The starting design is a nanobody that lays its CDR2 and CDR3 loops across a largely helical face of bacterial holo-[acyl-carrier-protein] synthase. All structures and effects described here are computed predictions and may not reflect real binding.

Target sequence: MVIGVGVDIIEVQRVSEIIERYGERFYNKVFTDEEVKYCNSKAKPSQHFAARFAAKEAFSKAIGTGLGKEFILREIEIVRDAKGKPSIRTKRKIKEKIMLSISHSDNYVVAVCVIES

Starting nanobody: EVQLLESGGGEVQPGGSLRLSCAASGFTFSDYSQSWYRQAPGKQREWVSYILRFGSIDYAESVKGRFTISRDNAKNTLYLQMSSLRAEDTAVYYCAKIRTRGIIGFNLKDYDVWGQGTLVTVKP

Co-folded model of the target and the binder:
């Protein structure tokens, strides 16, 4: 049974501007070291940072409405499984199934998170 | 016009609790991140906590585990539940709204609307 849904859309340029202005302060607040390493290895780092930020925000919305929980962004790690599908990793135990989907255009990223019991 | 109005401050004994409220008007409350800041006498205004537009939160190390930020989007109200209060928590507490299209605030300049503040005094 679906108990939570979150959707976030983020402008890639907004994330780019934050990265240019704040650099490591932004990275340390939002992303794990592994996420920063991954995104910075890509040809368009801002797009990959925006994708992870949108995913974390979609998750935060879904988990807040579904389970009444709040997370610190850095506690949430976006990882990919063996098939390349994005998923959530966190030290906090979550029994429920978490499904995540991310799509992007040149200028925007959309992330959807669904939580099932 | 955009307005933020803090309330709930007062005097409390060490170890006590208070809940601060920040009533917002003049903007779509759920579209923006909000923060609590505080300023002790003779000190710089310092960040306490934020809640991002979709509910992600964080806290300053000095208050983590003792303070809880929350909000009610239906009532356009931001809250700070303070517990285990200490003398060092004595300050004027301010709520702040992130600038239009801002995502996360790091500096005072990242916020475009501030409340007038509410005083919290923790007795020695």
């Amino acid at each position: 049974m679906v108990i939570g849904v979150g959707v976030d859309i983020i402008e890639v340029q907004r994330v780019s501007e934050i990265i240019e202005r704040y650099g490591e302060r932004f990275y340390n607040k939002v992303f794990t070291d592994e996420e920063v390493k991954y995104c910075n290895s890509k040809a368009k780092p801002s797009q990959h940072f925006a994708a992870r930020f949108a995913a974390k925000e979609a998750f935060s919305k879904a988990i807040g409405t579904g389970l009444g929980k709040e997370f610190i962004l850095r506690e949430i790690e976006i990882v990919r499984d063996a098939k390349g599908k994005p998923s959530i990793r966190t030290k906090r135990k979550i029994k429920e199934k978490i499904m995540l989907s991310i799509s992007h255009s040149d200028n925007y990223v959309v992330a959807v998170c669904v939580i099932e019991s | 016009e955009v307005q933020l109005l803090e309330s709930g401050g007062g005097e409390v004994q060490p170890g006590g609790s208070l809940r601060l409220s920040c009533a917002a008007s003049g903007f779509t409350f759920s579209d923006y991140s909000q923060s609590w800041y505080r300023q002790a006498p003779g000190k710089q205004r310092e960040w306490v906590s934020y809640i991002l537009r979709f509910g992600s939160i964080d806290y300053a190390e000095s208050v983590k585990g003792r303070f809880t930020i929350s909000r009610d989007n239906a009532k356009n109200t931001l809250y700070l539940q303070m517990s285990s209060l200490r003398a060092e928590d004595t300050a004027v507490y301010y709520c702040a709204k992130i600038r239009t299209r801002g995502i996360i605030g790091f500096n005072l300049k990242d916020y475009d609307v501030w409340g007038q503040g509410t005083l919290v005094t923790v007795k020695p």

Numbering runs sequentially along each chain, without an antibody scheme. In CDR2, Arg53 and Asp58 form salt bridges with target Asp8 and Lys29 respectively, and Ser56 hydrogen-bonds to target Glu57 and Ser60. In CDR3, Ile103, Ile104 and Phe106 cover a patch that includes target Ile18, Tyr22, Phe26 and Phe53. This design is the first baseline, and any variant that improves on the baseline replaces it.

Together, T100G and F106L compromise predicted affinity. Binder Thr100 has no stable partner, whereas Phe106 lies against target Tyr22, Arg25, Phe26 and Lys29. The variant cannot be placed reliably on the target, and neither substitution can be blamed alone.

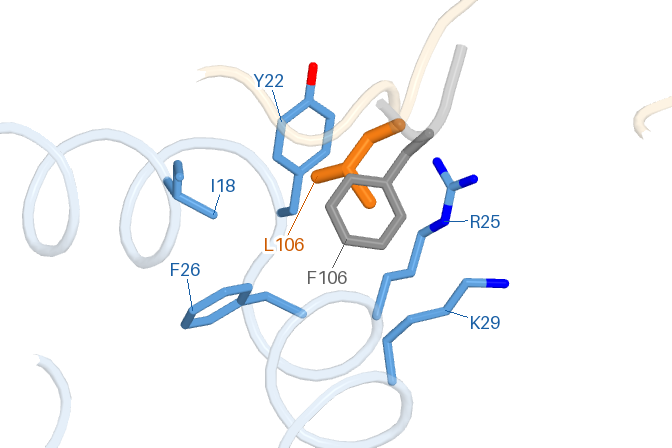
F106L overlaid on the baseline pose, with the old side chain gray, the new one orange, and target residues including Tyr22 and Phe26 blue. These views use one predicted model apiece and draw its polar contacts as dashes; a bond that most other predictions lack is treated as absent in the text.

The model indicates that F106P with N107K weakens the interface. The binder's Phe106 backbone and Asn107 both hydrogen-bond to target Arg25. No clear pose emerges, but proline may distort the loop, and lysine may repel the arginine.

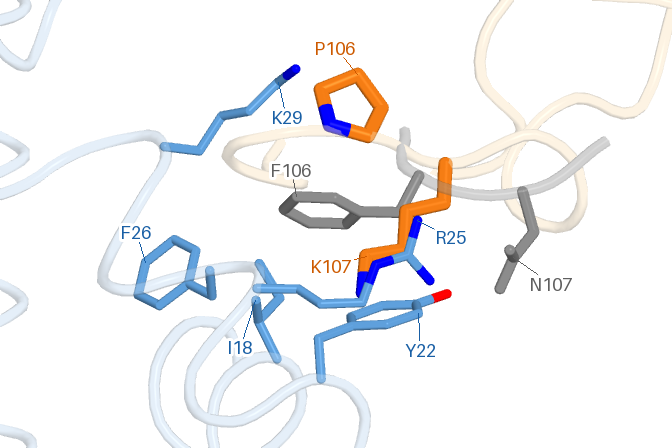
F106P and N107K overlaid near target Tyr22, Arg25 and Phe26.

With D110W, predicted binding drops. Binder Asp110 hydrogen-bonds to target Tyr22, and a bulky indole cannot accept that bond as a carboxylate does, which may explain the uncertain docking.

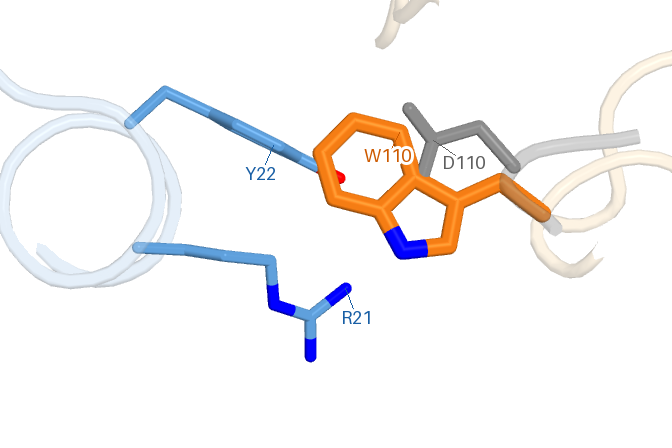
D110W overlaid near target Arg21 and Tyr22.

The L52F substitution lowers expected affinity. Binder Leu52 nestles against target Phe53 and Leu73. Phenylalanine is also hydrophobic, yet gives no dependable pose, suggesting that the space does not suit a larger, rigid ring.

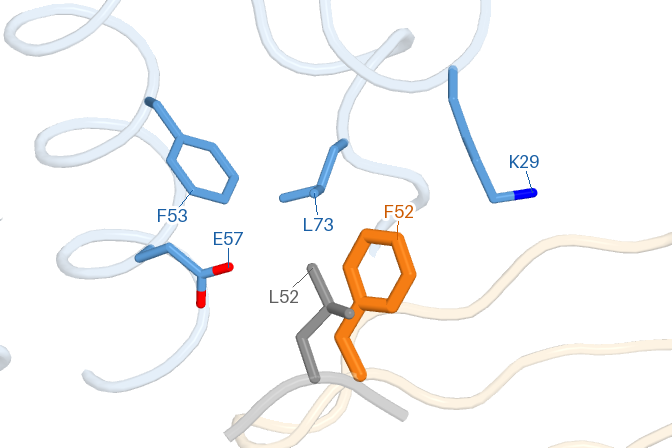
L52F with target Phe53, Glu57 and Leu73.

In the model, G55N with I57M weakens the interface. Binder Gly55 grazes target Glu70, while Ile57 rests on it and pairs backbone to backbone with target Phe71. The variant's placement is unresolved, and either substitution might disturb this close approach of loops.

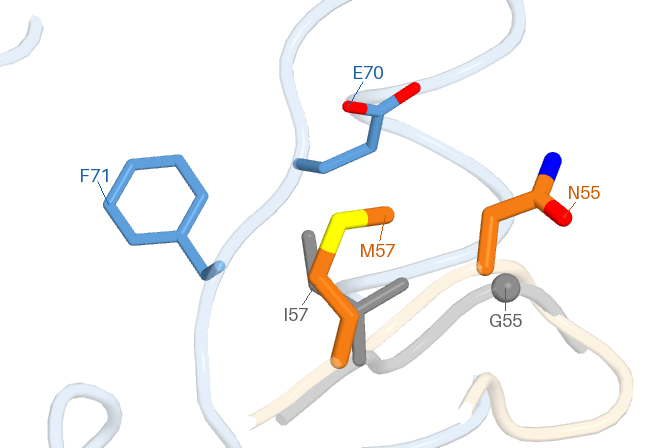
G55N and I57M with target Glu70 and Phe71.

Given I104L and D110F, computed binding falls. Binder Ile104 fits against target Phe26 and Phe53, where different branching could matter, and phenylalanine cannot reproduce the Asp110 hydrogen bond to target Tyr22. The pose is uncertain, and the two effects cannot be separated.

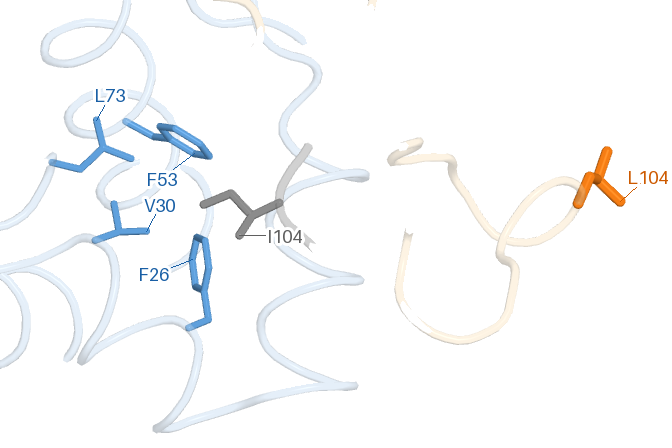
I104L overlaid near target Phe26, Val30 and Phe53.

Combining F106L and K109D greatly boosts predicted affinity. Binder Lys109 has no steady contact, but Asp109 forms a salt bridge with target Arg21, which binder Asp110 now also engages. Leu106 gives up target Phe26, keeps the other neighbours of the ring it replaces and adds a backbone hydrogen bond to target Tyr22, while binder Tyr50 eases away from target Lys29. Since F106L also occurs in a poorer variant, charge complementarity is the likelier cause, although K109D is not tested alone. This variant becomes the baseline.

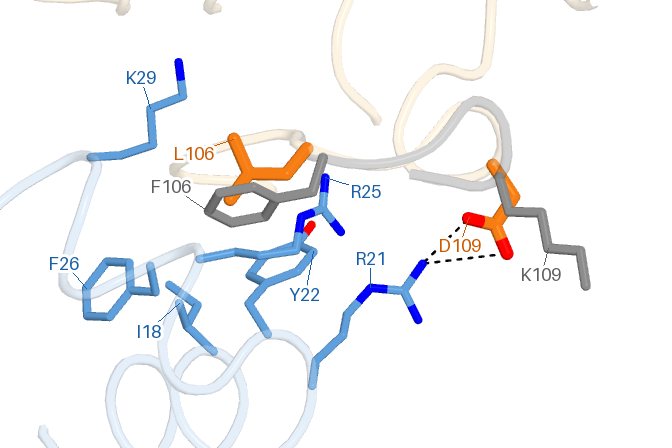
F106L and K109D with target Arg21, Tyr22, Arg25 and Lys29.

The modelled interface is much weaker with I57T and I104P, and the binder has no settled position. Threonine shortens the side chain resting on target Glu70. Proline removes a backbone NH and reshapes a residue that contacts target Ile18 and Phe26 and bonds through its backbone to target Tyr22. Either could be responsible.

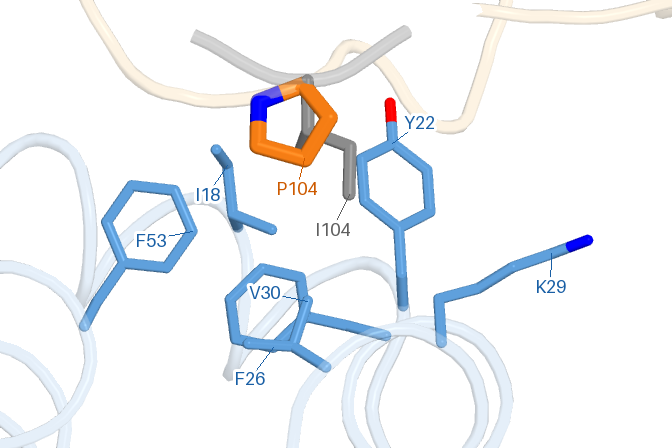
I104P with target Ile18, Tyr22, Phe26 and Phe53.

With Q34M and F54H, predicted binding rises. Binder position 34, in CDR1, makes no lasting target contact before or after. His54 retains phenylalanine's packing against target Asp8, Glu57 and Lys61, adding a hydrogen bond to Asp8 and a backbone pairing with Lys61. A polar ring plausibly suits these charged surroundings better, though Met34 may contribute indirectly. Both substitutions enter the baseline.

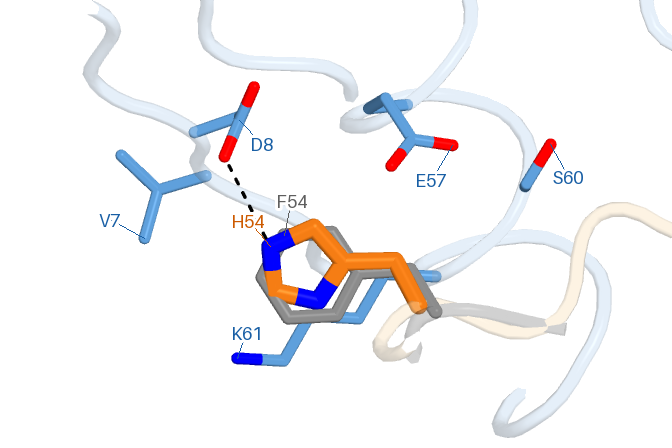
F54H with target Asp8, Glu57 and Lys61.

The Y50I substitution severely compromises expected affinity and leaves the docking unclear. Binder Tyr50 only brushes target Lys29 in this baseline, so its contacts do not explain so large a loss.

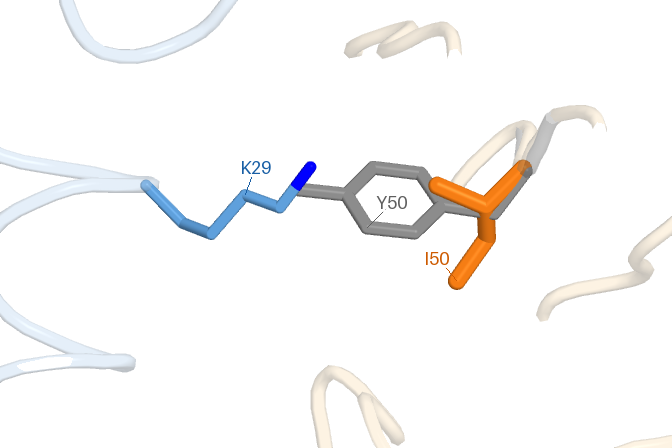
Y50I overlaid near target Lys29.

According to the model, I57W with D110E greatly weakens the interface, and no trustworthy pose remains. Tryptophan may crowd the backbone pairing with target Phe71. Glutamate preserves charge, but its extra length may misalign the bonds that binder Asp110 makes to target Arg21 and Tyr22.

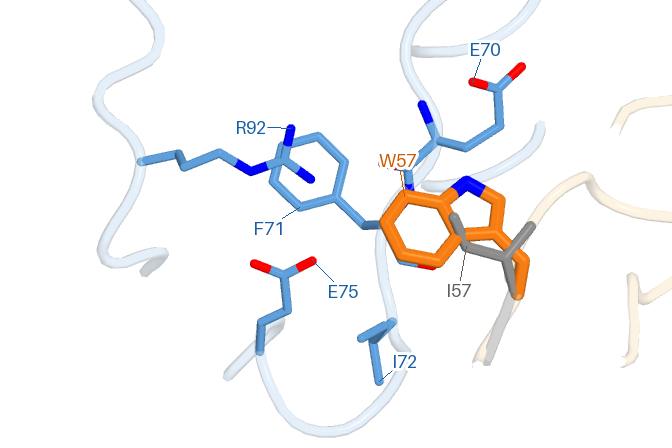
I57W overlaid near target Glu70, Phe71 and Ile72.

Given D110L, computed binding drops steeply and the binder's placement becomes doubtful. Leucine roughly resembles aspartate in shape but offers neither the salt bridge to target Arg21 nor the hydrogen bond to target Tyr22, pointing to a need for the carboxylate.

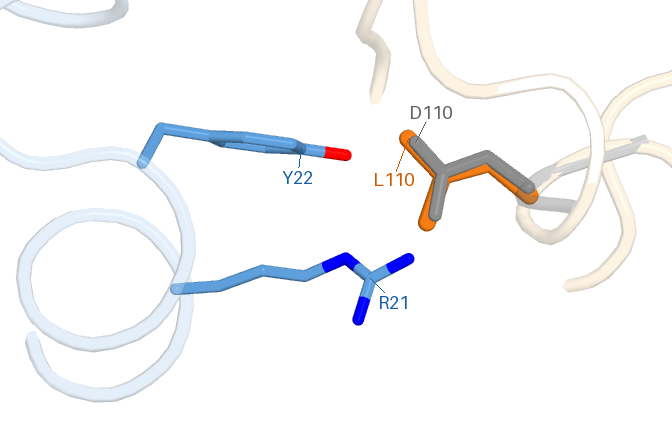
D110L overlaid near target Arg21 and Tyr22.

The N107R substitution sharply reduces predicted affinity. Binder Asn107 hydrogen-bonds to target Arg25, with target Arg21 nearby. Without a reliable pose the cause is an inference, but a long cation probably meets repulsion or crowding here.

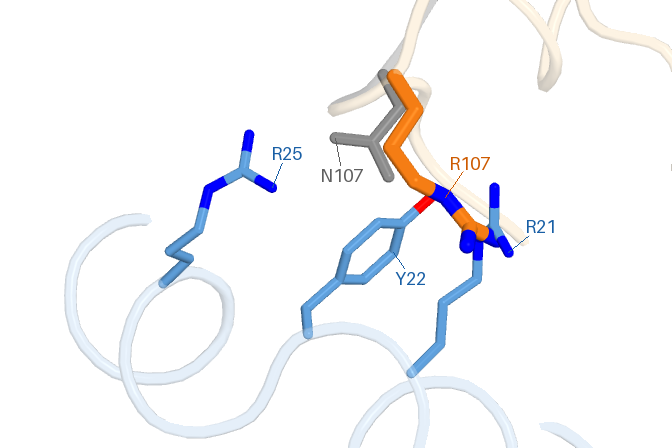
N107R overlaid near target Arg21, Tyr22 and Arg25.

R101P with N107G leaves the modelled interface about as strong as before. Pro101 forfeits a salt bridge to target Glu11 and a backbone hydrogen bond to target Arg14, but also removes a positive charge from beside that arginine. Gly107 loses the bond to target Arg25 and just skims target Tyr22. Packing shifts elsewhere: binder Leu106 gains target Phe26, for example, while binder Ile103 loses target Phe53. Gains and losses appear to cancel, and the baseline is kept.

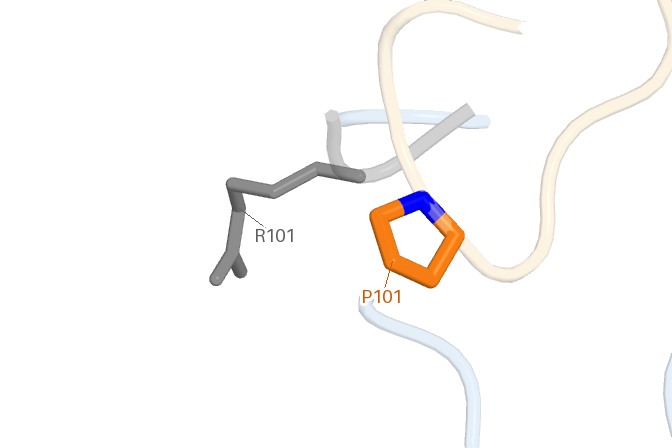
R101P with the old binder laid onto the new pose, and no target residue close enough to draw.

With S56N and D110Q, expected binding falls sharply, and the complex is poorly defined. Asparagine may be too large to reproduce the hydrogen bonds from binder Ser56 to target Glu57 and Ser60, while glutamine lacks the charge that pairs with target Arg21.

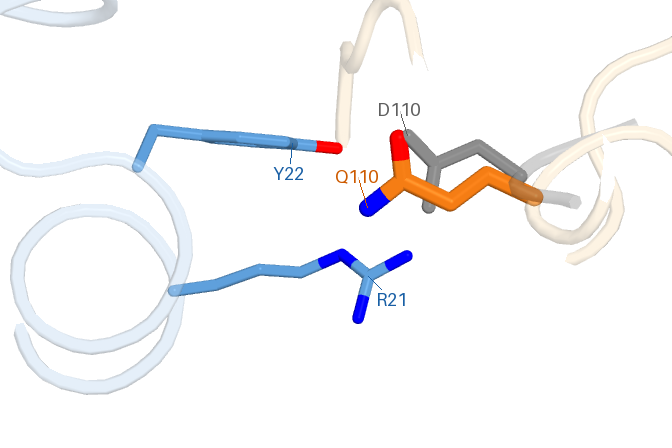
D110Q overlaid near target Arg21 and Tyr22.

On its own, N107G boosts predicted affinity. Glycine trades asparagine's hydrogen bond to target Arg25 for a backbone bond to target Tyr22. Binder Leu106 loses its own bond to that tyrosine and its packing against target Arg25, and Ile104 leaves target Ile18. In CDR2, however, Tyr50 and Asp58 settle against target Lys29, and Leu52 against target Leu73. Glycine's flexibility may let both loops seat better, and the comparison suggests that R101P offsets this benefit in the earlier pair. N107G joins the baseline.

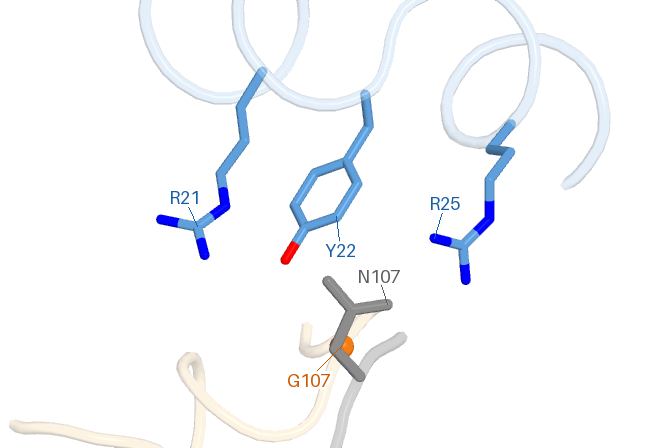
N107G with target Arg21, Tyr22 and Arg25.

The model gives a far weaker interface for H54Q with D110F, with no assured binding mode. Glutamine removes the ring lying against target Asp8, Glu57 and Lys61, and phenylalanine cannot hydrogen-bond to target Tyr22. The loss agrees with the other replacements of binder Asp110, so it says little about Gln54 itself.

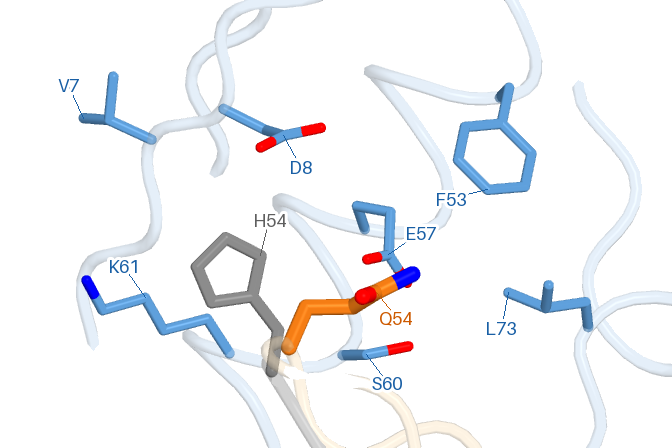
H54Q overlaid near target Asp8, Glu57 and Lys61.

Given I104Y, predicted binding drops heavily. Binder Ile104 sits against target Phe26 and Phe53. The variant does not dock convincingly, probably because tyrosine brings excess bulk and a hydroxyl into a snug, nonpolar site.

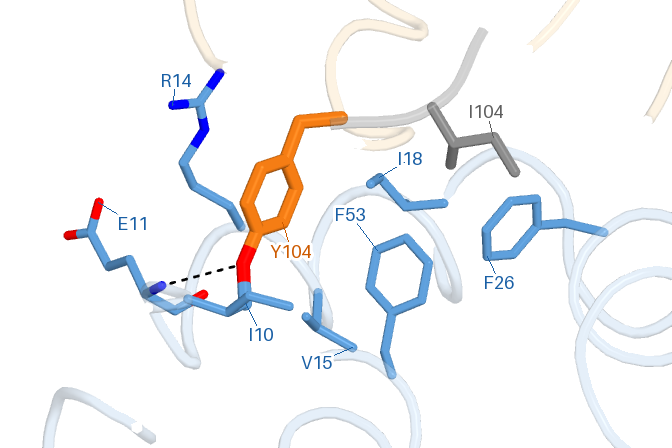
I104Y with target Ile18, Phe26 and Phe53.

The best design overall carries Q34M, F54H, F106L, N107G and K109D. It is predicted to bind far better than the start, with a confidently modelled interface.

Final nanobody: EVQLLESGGGEVQPGGSLRLSCAASGFTFSDYSMSWYRQAPGKQREWVSYILRHGSIDYAESVKGRFTISRDNAKNTLYLQMSSLRAEDTAVYYCAKIRTRGIIGLGLDDYDVWGQGTLVTVKP

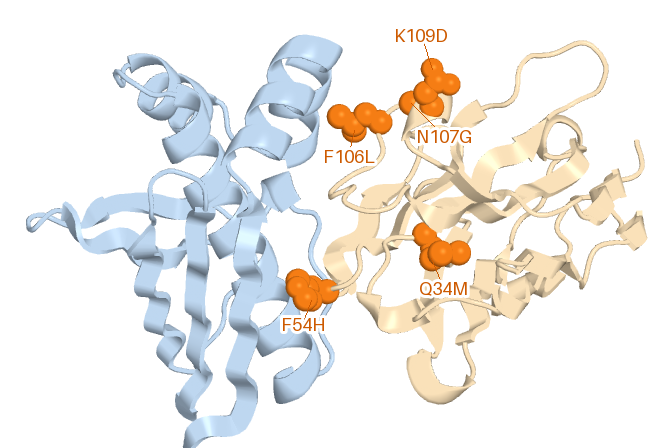
The final complex, with the target pale blue, the binder pale orange and side chains that differ from the start as orange spheres.

Against this target, the predictions favor an aliphatic centre with well-matched polar edges. Binder Ile103, Ile104 and Leu106 cover the patch around target Phe26 and Phe53, and Leu52 meets target Leu73. Larger aromatics at binder positions 52 and 104 are disfavored. In CDR2, the preferred design has Arg53 and a polar ring, His54, facing target Asp8, a small hydroxyl at 56 for target Glu57 and Ser60, and Asp58 opposite target Lys29. It also keeps Tyr50 and the backbone pairing of Ile57.

Near target Arg21, Tyr22 and Arg25, the predictions favor small or acidic binder residues: glycine at 107 and aspartate at 109 and 110. They argue against a positive charge at 107 and against replacing Asp110, since every variant lacking it fares worse.